# Tuning a minibinder against a Tenacibaculum S1 domain protein

The target is an S1 RNA-binding domain-containing protein from Tenacibaculum; the sequence used may be just one domain of it.

Target sequence: MTNKRTIANWEKLKLEIQIGDILYGEVFKVEPYGVYVDINKDFYGIVLAPYIGKRNISLDEFPKLGEKLKVMVIHFSEFNGEFTYVSLSMKKDDIH

Starting binder, 67 residues: NSDESEKREEIYALLNELLPLFEEFLENGDSEELKKKIREIAKKILDLAGGSDPEAVPVVEDILSQI

Modelled complex:
């Protein structure tokens, strides 16, 4: 059984995608602070609530589980591999 | 464990306070007073998380890297 969320695979991911890249993904978890997005990579992404693009958005207005999103890579957030994620934006100005 | 559950509730309350401030930062640009507020709340979350809520830490670090 192979753990794909390794330091080596994280470094490989950072060679495959760059800040500013447009990706497409599917929401798989919704939290009060944002939505988790499956980007078909070894690591997931998160769109934090301020990057959803609706001002003063309430939780019930967040993207829903299973919703497909167009997103832009804005940052790589590193924390002990397991919780490392790609920070994403779905703001109109970022994704056009 | 009830102590861990209490920390998680407090962390979420702090995140609910932090995220609107970060949204304001993204919209209005850098105010030293706003950055100071964001850093103060972020520090409280990091102090509480310790390892007991590992999902919150990378979120706070993400925000801090952007201000």
């Amino acid at each position: 059984m192979t753990n794909k969320r390794t330091i080596a695979n994280w470094e490989k991911l950072k060679l495959e995608i760059q800040i500013g890249d447009i990706l497409y993904g599917e929401v798989f978890k919704v939290e009060p602070y944002g939505v988790y997005v499956d980007i078909n990579k070894d690591f997931y992404g998160i769109v934090l609530a301020p990057y959803i693009g609706k001002r003063n958005i309430s939780l019930d207005e967040f993207p829903k589980l299973g919703e497909k999103l167009k997103v832009m890579v804005i940052h790589f957030s590193e924390f002990n591999g397991e919780f490392t994620y790609v920070s994403l934006s779905m703001k109109k100005d970022d994704i056009h | 464990n009830s102590d861990e559950s209490e920390k998680r509730e407090e962390i979420y309350a702090l995140l609910n306070e932090l995220l609107p401030l970060f949204e304001e930062f993204l919209e209005n640009g850098d105010s030293e007073e706003l950055k100071k507020k964001i850093r103060e709340i972020a520090k409280k979350i990091l102090d509480l998380a310790g390892g007991s809520d590992p999902e919150a830490v990378p979120v706070v670090e993400d925000i801090l890297s952007q201000i």

The site on the target is rich in aromatic side chains. Strands supply Y36, L48, H75, S77, Y85 and S87, helical segments supply P50, Y51 and F83, and loops add P32, Y33, R55 and F79. The binder meets this surface with helices 1 and 3.

Every structure and outcome here is a computed prediction, and none is a laboratory measurement. Each design makes replacements in the binder and is compared with the working design, the best one so far.

## Design 1: V57L and Q66K

In helix 3, V57 rests against target F79, and Q66 hydrogen-bonds to target Y51. Predicted binding deteriorates after V57L and Q66K.

L57 finds no lasting partner, while K66 turns to target H75 and hydrogen-bonds to S87. Binder P58 and D62 also lose contacts with target S77. The longer side chains may unsettle helix 3, though neither can be blamed alone. The starting binder remains the working design.

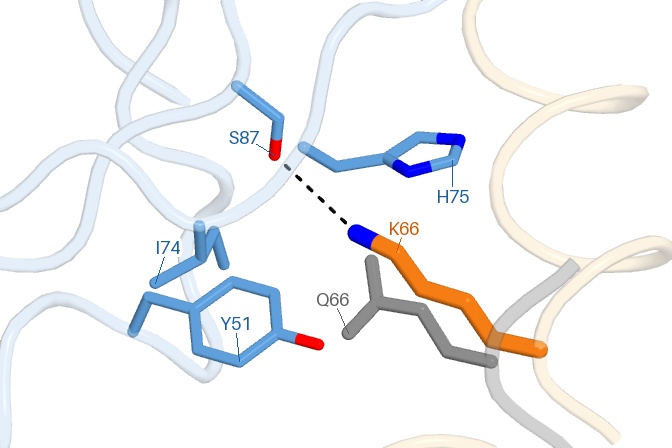
Q66K near target Y51, H75 and S87, with the old side chain gray, the new one orange and target residues blue. Here and below, any dashes link polar atoms that lie close in one sampled model; the text goes by what most predictions agree on, which may be fewer bonds.

## Design 2: E27K

E27, in helix 1, lies against target R55 and forms a salt bridge with it. Our model estimates that E27K diminishes binding.

K27 puts a positive charge beside the arginine. Turning attraction into repulsion is the likely cost, and the replacement is dropped.

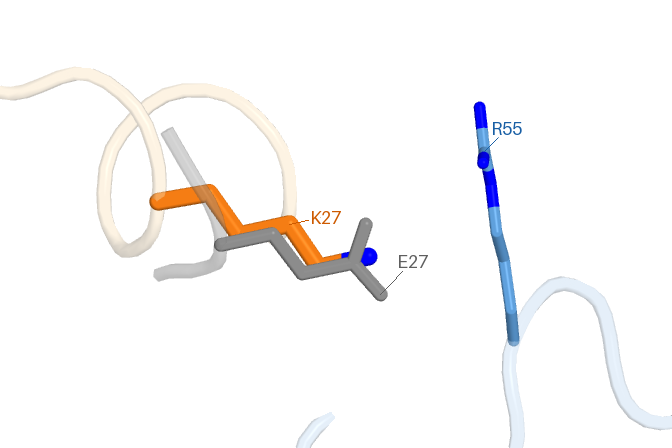
E27K beside target R55.

## Design 3: E27I and E55Y

E27 pairs with target R55, while binder E55, in helix 3, bridges to target K29 and sits near the like-charged E31. Carrying E27I and E55Y, the binder is predicted to be impaired relative to the working design.

I27 still touches R55 but cannot complement its charge. Y55 lies against target K29 and Y36, while binder F22 loses target Y51 and binder P58 loses S77 and Y85. The missing acid at 27 plausibly contributes, as may the bulk at 55. Neither is kept.

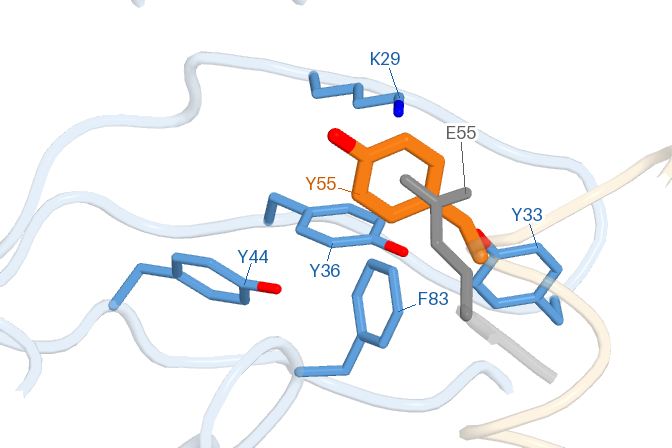
E55Y among target K29, Y33, Y36 and F83.

## Design 4: N16V, P54M and A56V

N16, in helix 1, only grazes target P32. In helix 3, P54 leans on target F83, and A56 has no consistent contact. Compared with the working design, the binder with N16V, P54M and A56V shows a predicted gain in affinity.

V56 now reaches target Y33, V16 stays peripheral, and M54 has no stable partner. Extra nonpolar contact with Y33 may help, but binder P58 and D62 each lose a hydrogen bond, so the contacts explain the gain only partly. All three replacements enter the working design.

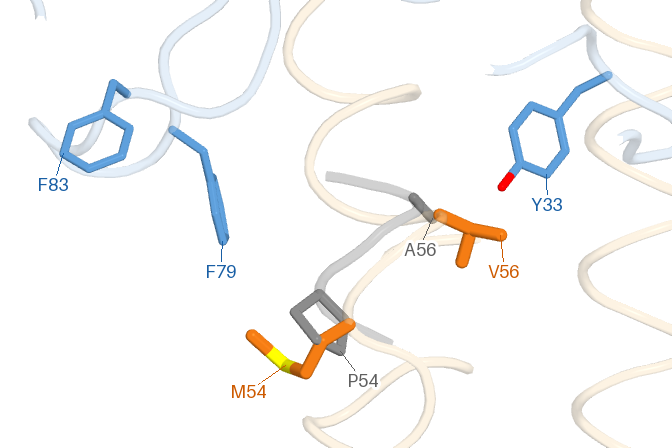
P54M and A56V near target Y33, F79 and F83.

## Design 5: E24L, V56A and E61L

E24 brushes target R55, V56 touches target Y33, and E61 lies against target F79. Modelled binding deteriorates after E24L, V56A and E61L.

L61 keeps the F79 contact, but L24 and A56 make no regular contact. Binder E23 loses a salt bridge to R55, and binder V57 leaves F79. These scattered losses could add up, with no single cause isolated. The set is discarded.

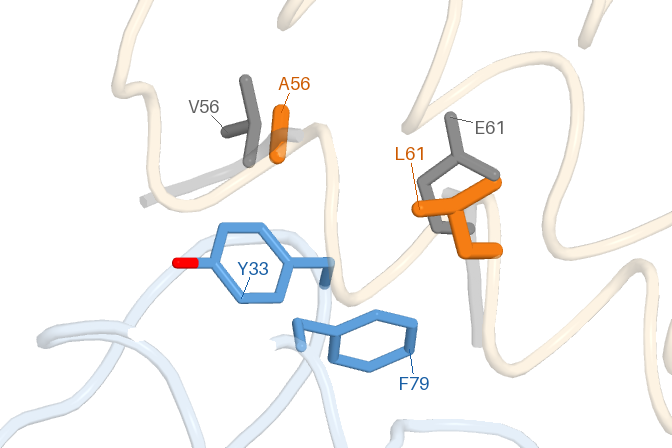
E61L and V56A with target Y33 and F79.

## Design 6: P58A

P58, in helix 3, currently sits against target F79. The model estimates that P58A boosts binding.

A58 touches both F79 and F83. Binder M54 now reaches the same rings, and binder E55 meets target Y36. Proline lacks a backbone NH and constrains a helix, so alanine probably lets this stretch settle more closely against the aromatic patch. P58A is carried forward.

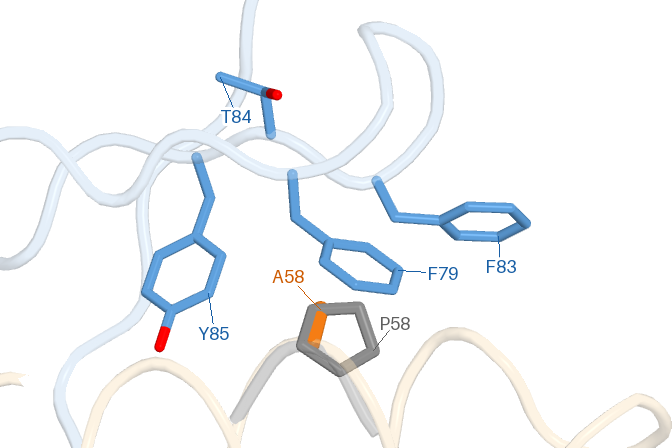
P58A with target F79, F83 and Y85.

## Design 7: L26Y and D62L

L26, in helix 1, contacts target Y51. D62, in helix 3, nestles among target H75, S77 and Y85, hydrogen-bonding to the histidine and tyrosine. With L26Y and D62L, the binder is severely impaired in predicted binding.

Y26 still meets Y51. L62 touches S77 and S87 but cannot hydrogen-bond through its side chain, and binder E27 abandons target R55 for K91. A hydrocarbon among polar groups is a likely penalty, although the larger residue at 26 may share responsibility. Both are rejected.

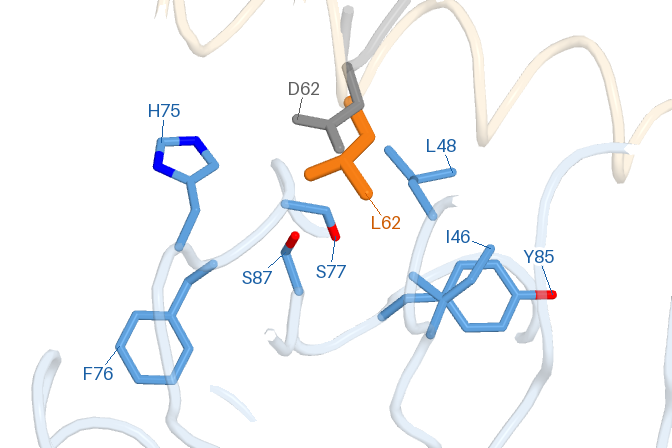
D62L among target H75, S77, Y85 and S87.

## Design 8: D62H

Here the same D62, hydrogen-bonded to target H75 and Y85, is replaced alone by D62H. The binder shows essentially no change in predicted affinity.

H62 keeps the same neighbors and hydrogen-bonds to target S77 instead, while binder Q66 loses its bond to target Y51. In this setting, a different polar contact seems able to compensate. The working design keeps D62.

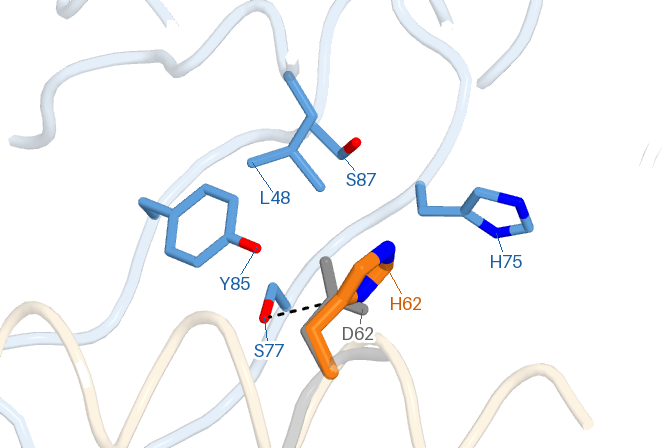
D62H with target H75, S77 and Y85.

## Design 9: E61K and Q66Y

E61 touches target F79, and Q66 now hydrogen-bonds to target Y51 and H75. Predicted binding deteriorates sharply after E61K and Q66Y.

K61 remains by F79, and Y66 rests on H75 without those hydrogen bonds. Binder M54 and V57 come away from F79, and D62 loses its close fit against H75. The charge reversal, the bulky ring or both may disturb the seating of helix 3. Neither is retained.

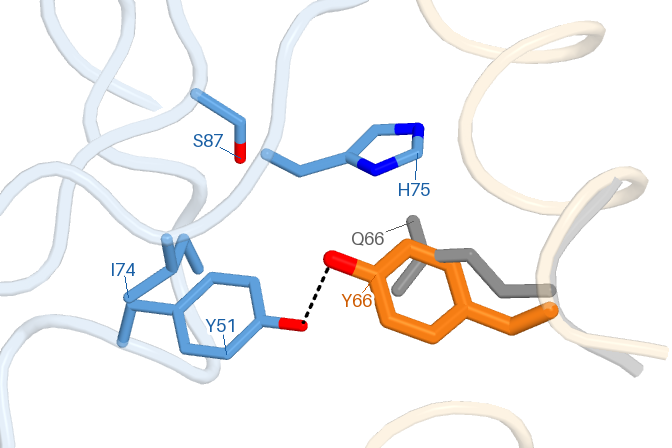
Q66Y near target Y51, H75 and S87.

## Design 10: F22H, E27Q and D62L

F22, in helix 1, lies against target Y51; E27 pairs with target R55, and D62 bonds to target H75 and Y85. Our model estimates that F22H, E27Q and D62L together greatly diminish binding.

The binder cannot be placed reliably, so no new contacts can be read. Removing an acidic anchor from each contacting helix is a plausible cause, and the effect of H22 is unknown. The working design stands.

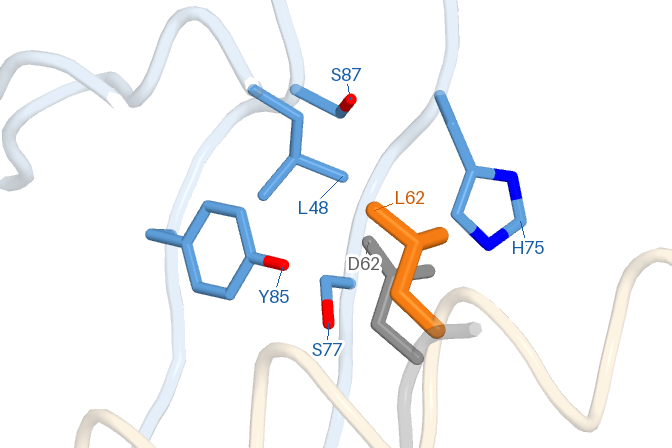
D62L with target L48, H75, S77 and Y85.

## Design 11: F22Y and E55A

F22 contacts target Y51. Binder E55 bridges to target K29 and touches Y36 and F83. Carrying F22Y and E55A, the binder is predicted to bind better than the working design.

The hydroxyl-bearing Y22 hydrogen-bonds to Y51, and A55 keeps only F83. The K29 bridge therefore looks dispensable, as do the hydrogen bonds of binder Q66 and the E23 bridge to target R55, which also disappear. The gain could come from the new bond or from removing an acid near target E31. Both replacements are adopted.

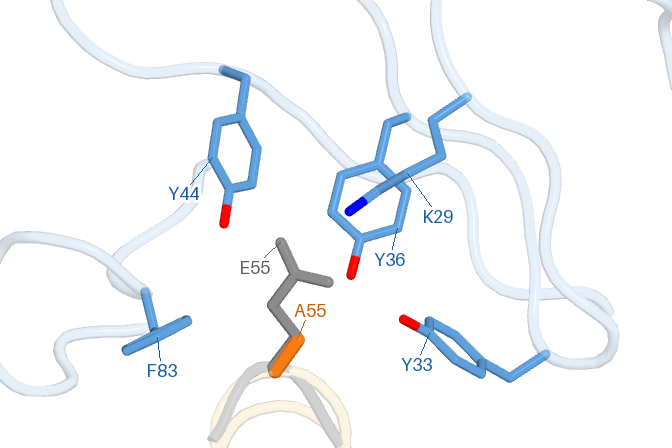
E55A near target K29, Y36 and F83.

## Design 12: D62H

D62 still bonds to target H75 and Y85, and D62H is now tried alongside Y22 and A55. Against this working design, it shows a large predicted loss of affinity.

The binder shifts on the target. H62 touches H75 and S77 without hydrogen bonds. Binder R8 moves onto target E31, P32 and Y33, while binder L15 and L19 leave Y33. Given design 8, tolerance for histidine apparently depends on the rest of the interface. D62 stays.

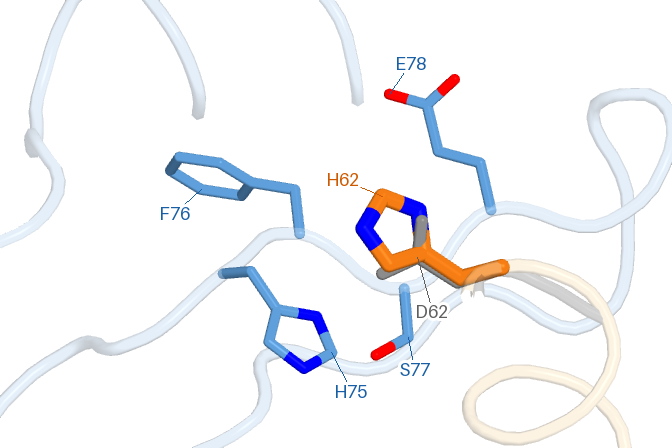
D62H near target H75, F76, S77 and E78, with the earlier binder superimposed on the new pose.

## Design 13: Y12D and L15I

In helix 1, Y12 hydrogen-bonds to target E31 and covers P32 and Y33, while L15 touches Y33. Computed binding improves after Y12D and L15I.

D12 retains only P32, and I15 spans both P32 and Y33. The branched isoleucine may fit this loop better, but the Y12 hydrogen bond and a bridge from binder R8 to E31 both vanish, so the contacts offer no clear explanation. The pair joins the working design.

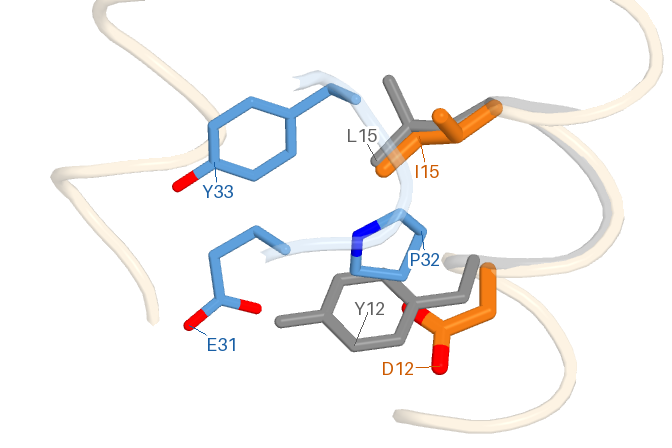
Y12D and L15I beside target E31, P32 and Y33.

## Design 14: E23K, E27N and D62E

E23 touches target P50 and R55 and hydrogen-bonds to the backbone of target N56. E27 pairs with R55, and D62 bonds to target H75 and Y85. The model estimates that E23K, E27N and D62E diminish binding substantially.

K23 bonds to the backbone of target K54 and R55, N27 loses touch with the target, and E62 switches its hydrogen bonding to target S77. Stripping the acids from around R55 is probably costly, and the longer acid at 62 may also fit poorly. None is kept.

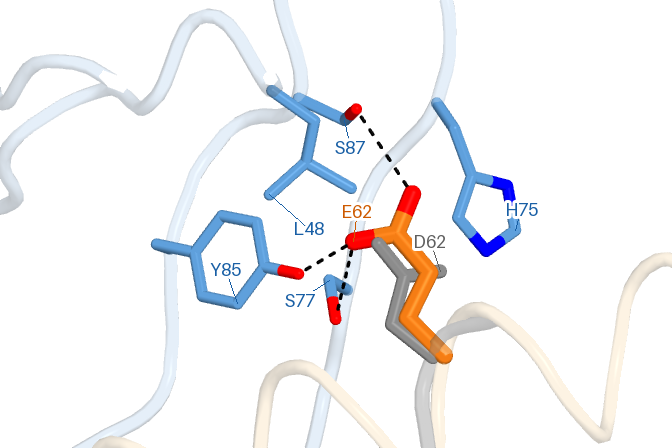
D62E among target H75, S77, Y85 and S87.

## Design 15: E27W and V59F

E27 holds its bridge to target R55, and V59, in helix 3, sits among target Y33, L48 and Y85. With E27W and V59F, the binder is impaired in modelled binding.

W27 lies along target R55 and K91, and binder E23 takes over the salt bridge. F59 loses Y85, while binder D12 and I15 lift off target P32. The phenyl ring may be too large for the valine's space, though its effect cannot be separated from that of W27. Both are dropped.

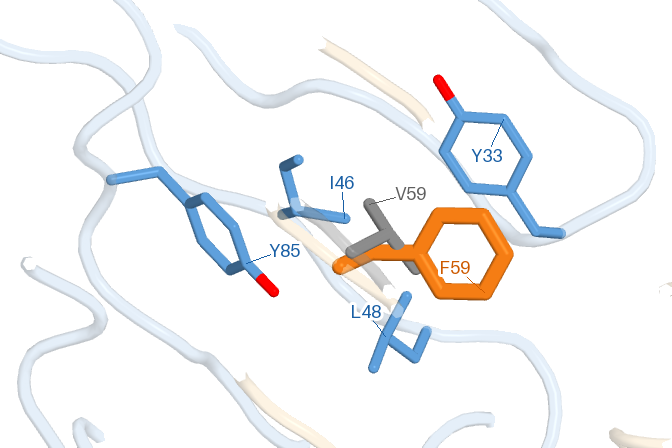
V59F with target Y33, L48 and Y85.

## Design 16: D12E, L19H and L26Y

Along helix 1, D12 touches target P32, L19 lies between target Y33 and P50, and L26 meets target Y51. The binder carrying D12E, L19H and L26Y shows a steep drop in predicted affinity.

All three keep their partners, and H19 adds target A49. A polar imidazole may suit this nonpolar spot badly. Binder E27 also swaps contact with target R55 for a bridge to K91, as in design 7, hinting that Y26 displaces it. The working design is unchanged.

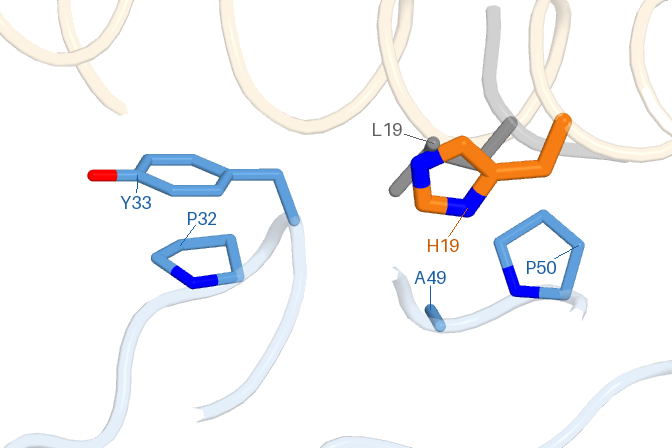
L19H among target P32, Y33, A49 and P50.

## Design 17: D12E and E23D

D12 rests on target P32, while E23 contacts target P50, R55 and the N56 backbone. Predicted binding remains comparable after D12E and E23D.

E12 stays on P32, which makes it a less likely culprit in design 16. D23 forms a salt bridge to R55 as binder E27 loses its own, so one acid seems to stand in for the other. Neither replacement is adopted.

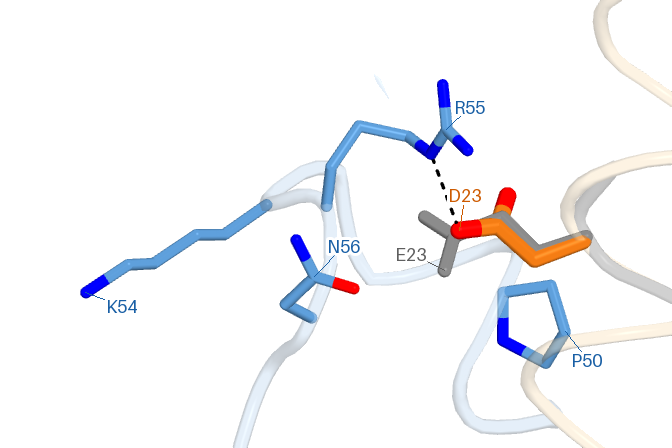
E23D near target P50, R55 and N56.

## Design 18: I15V

I15 spans target P32 and Y33. Our model estimates that I15V leaves binding about the same.

V15 reaches both residues, and binder V56 regains contact with Y33. The extra carbon of isoleucine appears to matter little. The working design retains I15.

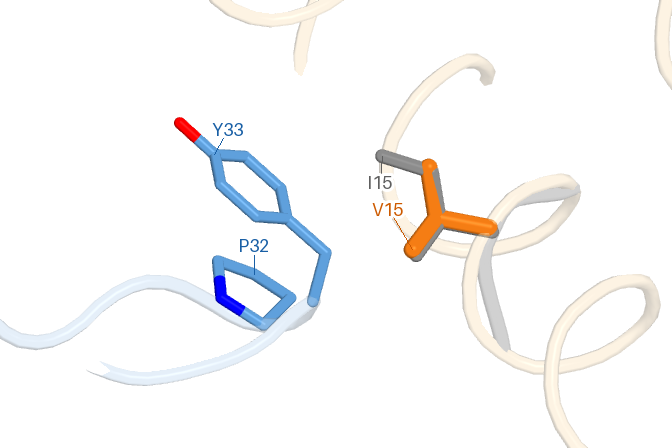
I15V against target P32 and Y33.

## Design 19: D12W, Y22N and E61Q

D12 touches target P32. Y22 now only skims target L48, P50 and Y51, and E61 is marginally in contact with target F79. Carrying D12W, Y22N and E61Q, the binder is predicted to be badly impaired.

No trustworthy binding arrangement emerges, so contacts cannot explain the result. Asparagine is a poor helix former, and losing the large ring at 22 might weaken the binder's own structure, but the other replacements could matter too. All are discarded.

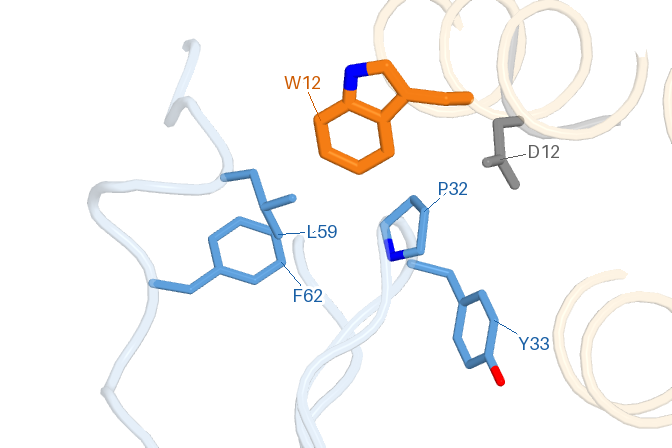
D12W with target P32, Y33, L59 and F62.

## The final design

The best binder overall is design 13, carrying Y12D, L15I, N16V, F22Y, P54M, E55A, A56V and P58A. It is predicted to bind far better than the starting binder, with a confidently modelled interface.

Final sequence: NSDESEKREEIDALIVELLPLYEEFLENGDSEELKKKIREIAKKILDLAGGSDMAVVAVVEDILSQI

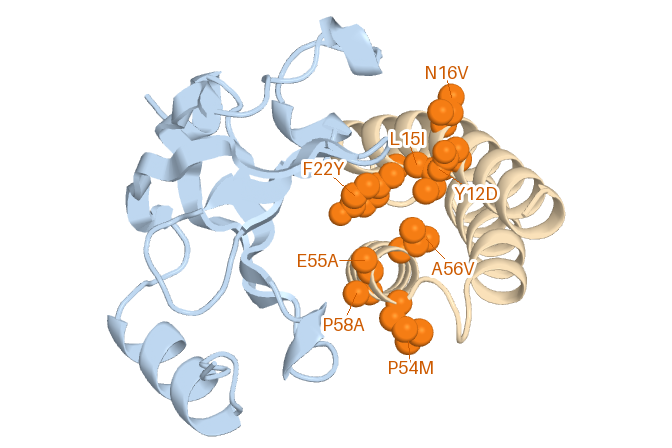
The final complex, with the target pale blue, the binder pale orange and side chains that differ from the start as orange spheres.

## What this target wants from a binder

The predictions favor nonpolar contact along both helices, supported by acidic anchors. Binder E27 pairs with target R55, with either glutamate or aspartate nearby at 23. Binder D62 hydrogen-bonds to target H75 and Y85; histidine substitutes in only one of the settings tried, and designs with leucine or glutamate there fare much worse.

On helix 1, the favored pattern is isoleucine or valine at 15 against target P32 and Y33, leucine at 19 between Y33 and P50, and leucine at 26 beside Y51. The better designs keep an aromatic ring at 22, and position 12 accepts either acid. On helix 3, binder M54, A55, V57 and A58 cover target F79 and F83, while V59 fits among Y33, L48 and Y85. Alanine in place of proline at 58 is the one gain traced to a single replacement.

The predictions argue most directly against a positive charge at 27 and proline at 58. Histidine at 19, larger rings at 26, 59 or 66, and the loss of E61 also accompany weaker predicted binding, though each is tested only in combination with other replacements.